Scientist: A methionine sits in a loop just ahead of a strand in our target, ribosomal RNA small subunit methyltransferase E from Streptococcus. An 83-residue minibinder is modelled against that site.

The target sequence is: MQQYFIKGQVENPVIIKDKDAVKHMFNVMRLTEDDQVVLVFEDGIKHLARVTDRENHVFEVIEDLADNVEMPVSVTIASGFPKGDKLELVTQKATELGAQAIWAFPADWSVVKWDGKKLAKKEDKLAKIALGAAEQSKRNRVPEVRLFEKKGGISIRIS

The starting binder is: GILIPLFISPNPEPSPPDLDDSDFRDKARAAILEALLAQDIDRPAARLFEDDDGNVVLEVPLPDGADAMISFLRSIFRRLRSI

The two are predicted to dock like this:
């Protein structure tokens, strides 16, 4: 059953306005009336919901699911990453494992800092990867992803 | 070498039963030590300590590549999940 994280607080009925969620629900998954999904709002509760109006993207919340897969501890991973594509893979896998946050900075011997002009866009891309991984792994929460231009933005010891 | 801090604190929500602040630290340390032993690591010593905010902090050398990093994280998280 598909799970979607929805910004805001739970309402009943629910009207889905997030364009990416709508596209996935109705164009990719081709949901129709009476089809069911799990909606997770900022409350972290899994809400079982049924399509009631496909055209207007309206759902009825049927039941709150007691399923909670979050760990008893909150883990933040603060790591250096060399130049390359590994940060996306680690973001995905750390999210699947249950990380609460991923903080990243450059760790290449030849790189002093990342390009600040594009940092926010890269952060947004990684946040979308974390969102997708959290939905697929049925998390109750999406981890925070933060990028720093250099390690000095994080209070971390290097030895 | 570059060290990777993992900051570990109690998860306030959704809450498991009654995990005391000092109890979580002892259990988290034990889980971390078990994971380090299971990884068969010949590396320079990892550092395990508490910071001023009460987090349990594990600093380890940066793993050689993403596969090694993911394997290490998987070992740690598996054990932390069950404390």
């Amino acid at each position: 059953m598909q799970q979607y994280f929805i910004k805001g607080q739970v309402e009943n009925p629910v009207i889905i306005k997030d364009k990416d969620a709508v596209k996935h629900m109705f164009n990719v998954m081709r949901l129709t009336e009476d089809d069911q999904v799990v909606l997770v709002f900022e409350d972290g509760i899994k809400h079982l919901a049924r399509v009631t109006d496909r055209e207007n993207h309206v759902f009825e919340v049927i039941e709150d699911l007691a399923d909670n897969v979050e760990m008893p501890v909150s883990v933040t991973i603060a790591s250096g990453f060399p130049k390359g594509d590994k940060l996306e893979l680690v973001t995905q896998k750390a999210t699947e494992l249950g990380a609460q946050a991923i903080w990243a900075f450059p760790a290449d011997w030849s790189v002093v800092k990342w390009d600040g002009k594009k940092l926010a866009k890269k952060e947004d891309k990684l946040a979308k990867i974390a969102l997708g991984a959290a939905e697929q792994s049925k998390r109750n929460r999406v981890p925070e992803v933060r990028l720093f231009e250099k390690k000095g933005g994080i209070s971390i010891r290097i030895s | 070498g570059i060290l990777i801090p993992l900051f570990i604190s109690p998860n306030p929500e959704p809450s498991p039963p009654d995990l005391d602040d000092s109890d979580f630290r002892d259990k988290a340390r034990a889980a971390i030590l078990e994971a380090l032993l299971a990884q068969d690591i010949d590396r320079p010593a990892a550092r395990l300590f508490e910071d001023d905010d009460g987090n349990v902090v594990l600093e380890v050398p940066l793993p050689d590549g993403a596969d090694a990093m993911i394997s290490f994280l998987r070992s740690i998280f598996r054990r932390l999940r069950s404390i």

How do they meet?

Colleague: All the structures and outcomes here are computed predictions, unverified by measurement. The binder's first strand pairs with target S74, T76 and A78 through backbone hydrogen bonds. Its second helix lies across neighbouring target residues, including that methionine, M71.

Scientist: For the first trial, rate P to M at position 16 with R to V at position 74.

Colleague: Neutral, most likely. In a binder loop, M16 gains contact with target E70, while V74 on the second helix rests against target L97 as the arginine does. That contact appears not to need a charge. The starting design remains the baseline.

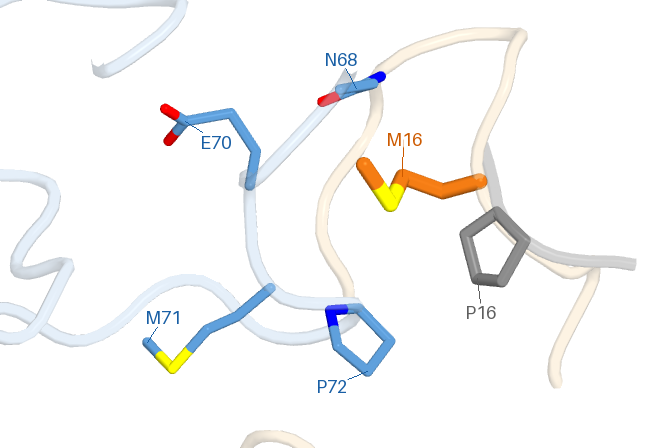
P to M at position 16 near target E70 and M71, with the old side chain gray, the new orange and target residues blue. Throughout, dashed lines are the polar contacts of just the one model drawn; some don't hold up in repeat predictions, and the text doesn't count them.

Scientist: Do L to K at position 3 and I to M at position 8 make a better binder?

Colleague: No, a worse one is predicted. On the first strand, K3 gives up leucine's faint touch on target K151. Binder I8 lies against target V73 and V75, but M8 keeps only V75. Branched isoleucine may suit this strand better, though neither mutation is isolated.

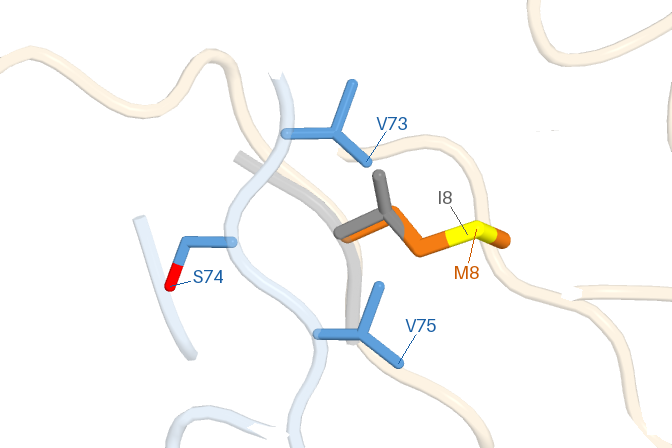
I to M at position 8, beside target V73, S74 and V75.

Scientist: Do F to W at position 7, E to D at position 59 and F to I at position 77 improve binding, or are they a liability?

Colleague: They're a large predicted liability. Binder F77 fills a hydrophobic pocket formed by target M71, V75, I77, L97, G98 and A99, and the smaller isoleucine reaches only M71 and L97. That seems the likeliest cause, since binder W7 keeps its pairing with target T76 and position 59 makes no lasting contact.

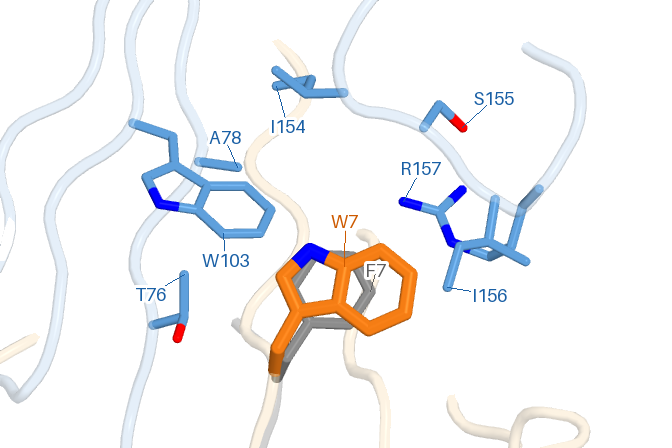
F to W at position 7, near target T76, A78 and W103.

Scientist: Would L to W at position 3, I to Q at position 4 and L to H at position 62 disrupt binding?

Colleague: No, modelled binding looks undisturbed. Binder Q4 keeps isoleucine's contact with target S79 and adds a hydrogen bond, while positions 3 and 62 only graze the target either way. The new bond may simply replace one to water. The baseline stands.

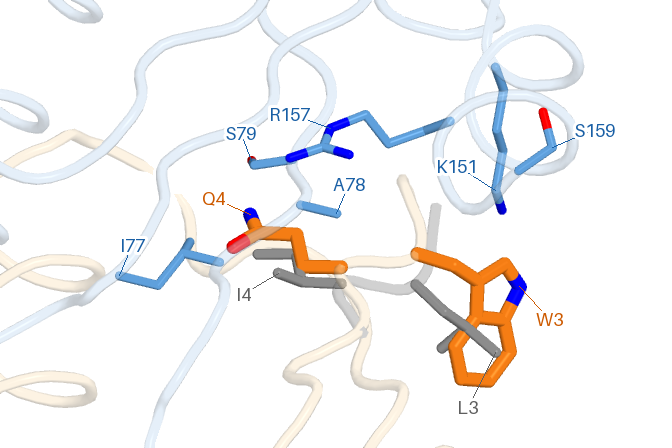
I to Q at position 4 and L to W at position 3, near target S79 and K151.

Scientist: Rate G to L at position 1, L to W at position 3 and A to W at position 66.

Colleague: Most likely neutral, so none is kept. Binder positions 1 and 3 make little or no contact. W66 extends alanine's contact with target K86 to L89 and V90, but binder M69 loses V90 and binder I70 loses L89. The big ring seems to take over its neighbours' packing.

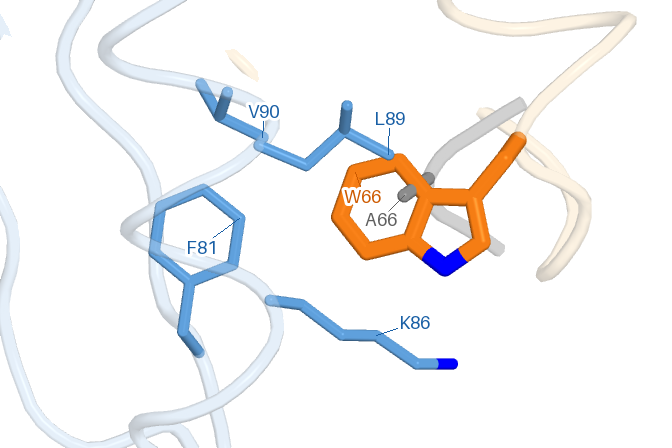
A to W at position 66, beside target K86, L89 and V90.

Scientist: Is it a better binder with F to M at position 7 and F to Y at position 77?

Colleague: No, it's predicted to be far worse. Binder M7 keeps the backbone bond to target T76 but loses the packing there. Y77 touches the same pocket residues as phenylalanine, so any cost might come from burying its hydroxyl. Either mutation could be responsible.

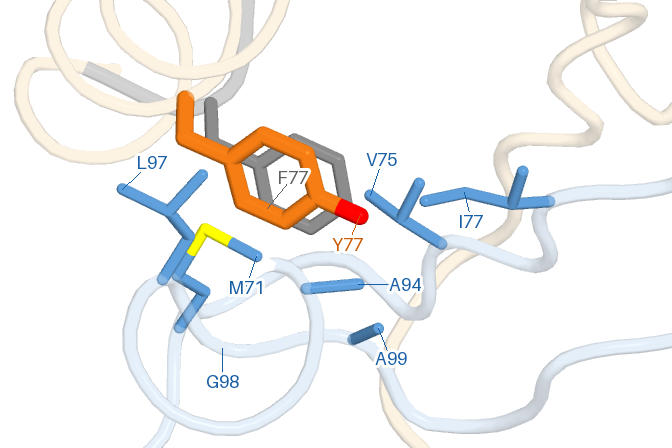
F to Y at position 77, among target M71, V75, I77 and L97.

Scientist: Are L to N at position 3, L to F at position 80 and R to L at position 81 an improvement or a liability?

Colleague: A severe liability, by prediction. Binder N3 has no stable contact, and F80 adds target M71 and V75 to leucine's contact with V73. L81 still meets M71 but cannot make arginine's hydrogen bonds to the backbone of target V69 and L97. Losing those plausibly outweighs the extra packing.

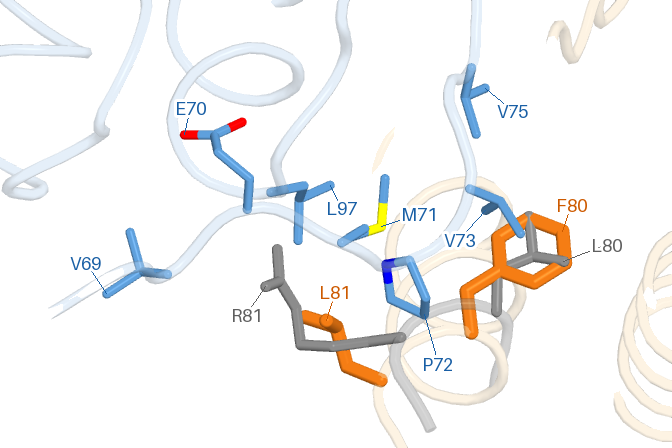
R to L at position 81 and L to F at position 80, near target V69, M71, V73 and L97.

Scientist: Would I to A at position 8, S to K at position 9 and N to M at position 11 disrupt binding?

Colleague: Yes, binding is expected to suffer. Binder A8 loses target V73 and V75, and M11 loses asparagine's hydrogen bonds to target M71 and P72. Binder K9 no longer pairs with target S74 and brings positive charge near target R141. The binder shifts, perhaps because this whole stretch loses its hold.

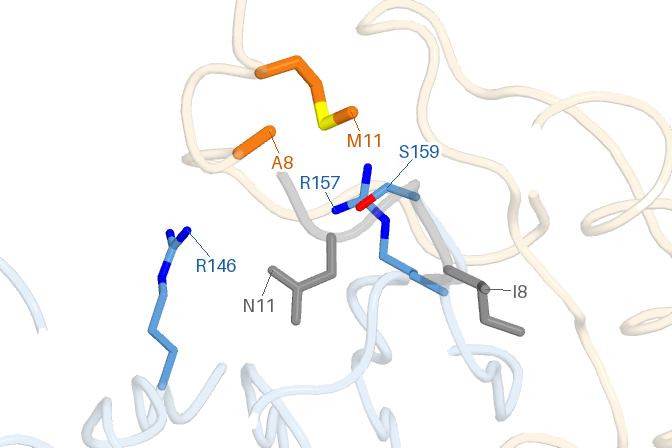
N to M at position 11 and I to A at position 8, with the old binder overlaid on the new pose near target R146, R157 and S159.

Scientist: Do L to K at position 3 and P to A at position 10 make a better binder?

Colleague: Yes, they're predicted to, and this becomes the baseline. The binder repositions: K3 makes a backbone hydrogen bond with target W109, and binder P5 switches its pairing from target A78 to G80. A10, like the proline, only brushes target V73 and S74. Removing proline may relax the strand, and K3 also appears in a losing trial, but neither mutation is tested alone.

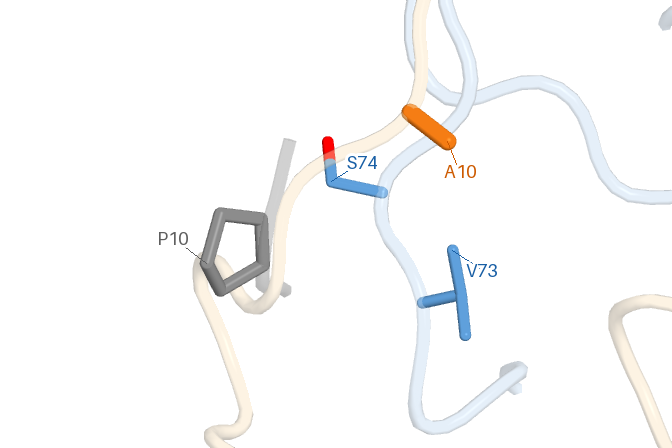
P to A at position 10 near target V73 and S74, with the old binder overlaid on the new pose.

Scientist: Do F to L at position 7, A to G at position 10 and I to S at position 70 help binding, or hurt it?

Colleague: They hurt predicted binding badly. Binder L7 loses the ring's contacts with target F105 and I158, and pairs with T76 instead of A78. Binder S70 keeps target K93 but loses L89, and G10 makes no lasting contact. Less hydrophobic packing and a floppier strand could both contribute.

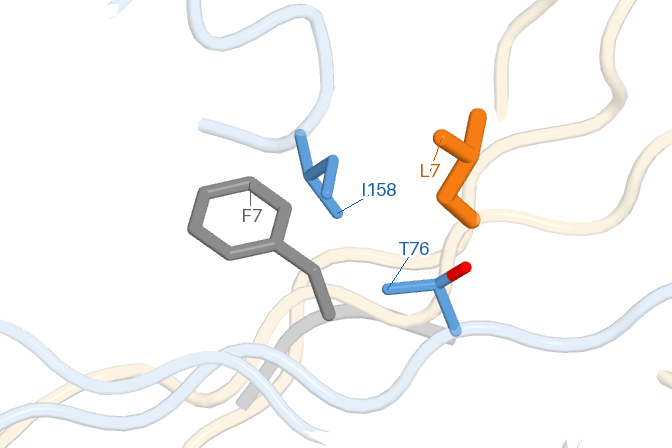
F to L at position 7 near target T76 and I158, with the old binder overlaid on the new pose.

Scientist: Would P to Q at position 12 and D to F at position 64 disrupt binding?

Colleague: No, computed binding is about the same, and the baseline stays. Binder position 12 skims target P72 either way. F64 trades a backbone hydrogen bond with target K86 for packing against P82 and W109, and binder P63 also loses its bond to K86. The gains and losses may cancel.

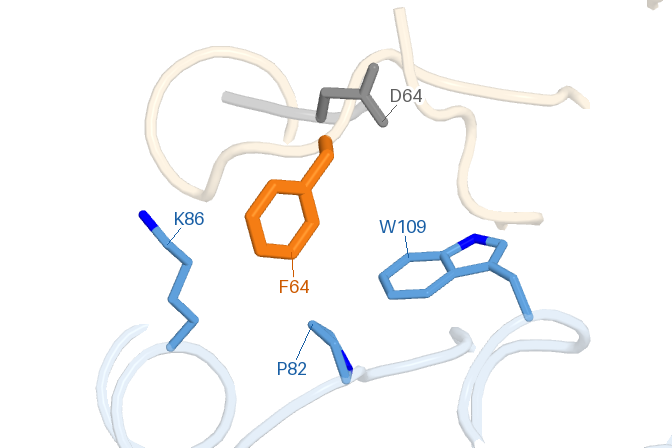
D to F at position 64 near target P82, K86 and W109, with the old binder overlaid on the new pose.

Scientist: Rate I to V at position 4, F to Y at position 24 and M to N at position 69.

Colleague: Very harmful, most likely. Binder M69 lies against target K86, L89 and V90, and the short, polar asparagine holds none of them. That is a plausible cause, but the binder also moves, V4 loses target P82, and Y24 slides from target V73 to P72.

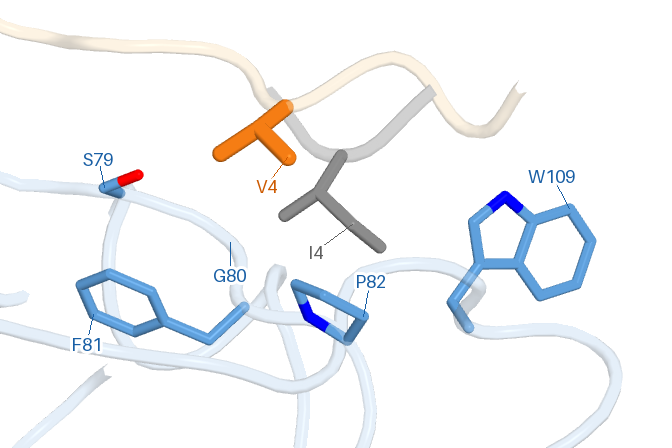
I to V at position 4, near target G80, P82 and W109.

Scientist: Do D to A at position 51 and D to E at position 64 make a better binder?

Colleague: No, it's predicted to be no different, so neither is kept. Binder A51 touches target I158 and S159 just as aspartate does, and E64 retains the backbone bond with target K86. Neither contact seems to require aspartate.

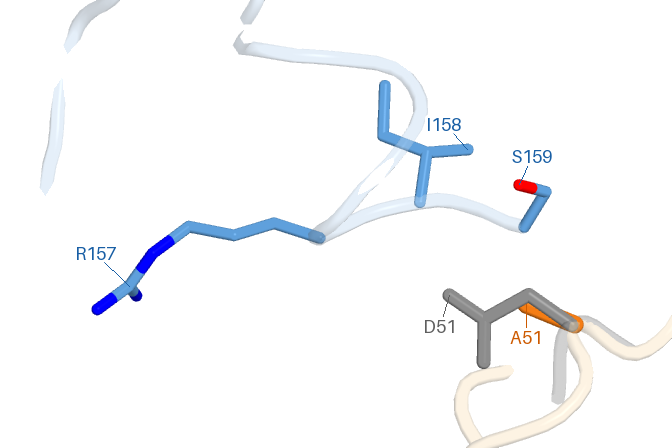
D to A at position 51, beside target R157, I158 and S159.

Scientist: Do P to A at position 63 and D to L at position 64 improve binding, or are they a liability?

Colleague: They're an expected liability. Both binder loop residues lose their backbone bonds with target K86, and the binder shifts. Those bonds also vanish in the neutral F64 trial, so the difference may be that leucine finds no replacement contact, or that alanine loosens the loop.

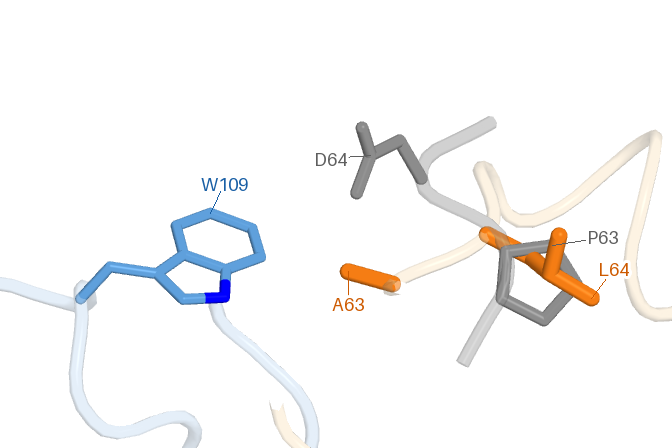
P to A at position 63 and D to L at position 64 near target W109, with the old binder overlaid on the new pose.

Scientist: Would P to T at position 5, P to N at position 14 and M to I at position 69 disrupt binding?

Colleague: No, they enhance predicted binding and join the baseline. The binder resettles, with T5 pairing to target A78 instead of G80. Unlike proline, threonine has a backbone NH and favors strands. Binder N14 gains a hydrogen bond to the backbone of target E70, while I69 keeps only target V90 but stays hydrophobic. Any of them may contribute.

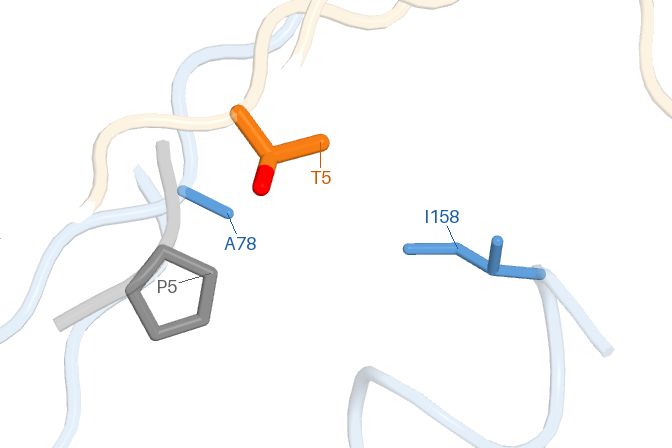
P to T at position 5 near target A78 and I158, with the old binder overlaid on the new pose.

Scientist: Which design is best overall?

Colleague: That one, carrying K3, T5, A10, N14 and I69. It is predicted to bind far better than the start, with a confidently modelled interface.

Its sequence is: GIKITLFISANPENSPPDLDDSDFRDKARAAILEALLAQDIDRPAARLFEDDDGNVVLEVPLPDGADAIISFLRSIFRRLRSI

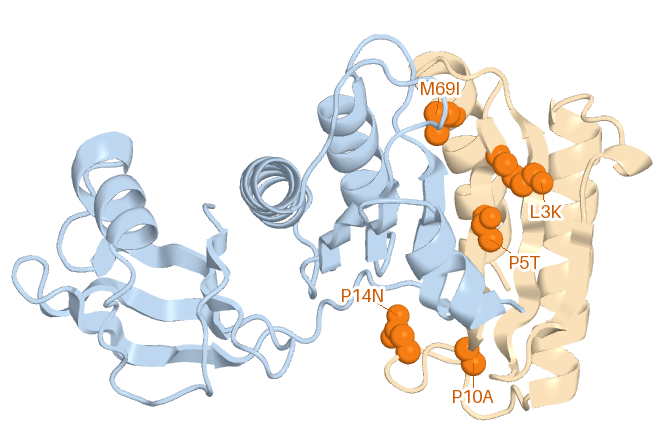
The final complex, with the target pale blue, the binder pale orange and side chains that differ from the start as orange spheres.

Scientist: So what does this target want from a binder?

Colleague: The predictions favor a strand paired with target S74, T76 and A78, carrying F7 and branched I8, followed by N11 bonding to the target's backbone. On the binder's helix they favor hydrophobic residues at 69 and 70, phenylalanine in the pocket at 77, and arginine at 81 for its hydrogen bonds. Both improvements remove prolines in or near the first strand, though proline replacement elsewhere brings no gain. Since the mutations come in groups, the cautions are inferences: avoid a smaller or more polar side chain at 77, short polar residues at 69 and 70, and trading the hydrogen bonds at 11 and 81 for hydrophobic bulk.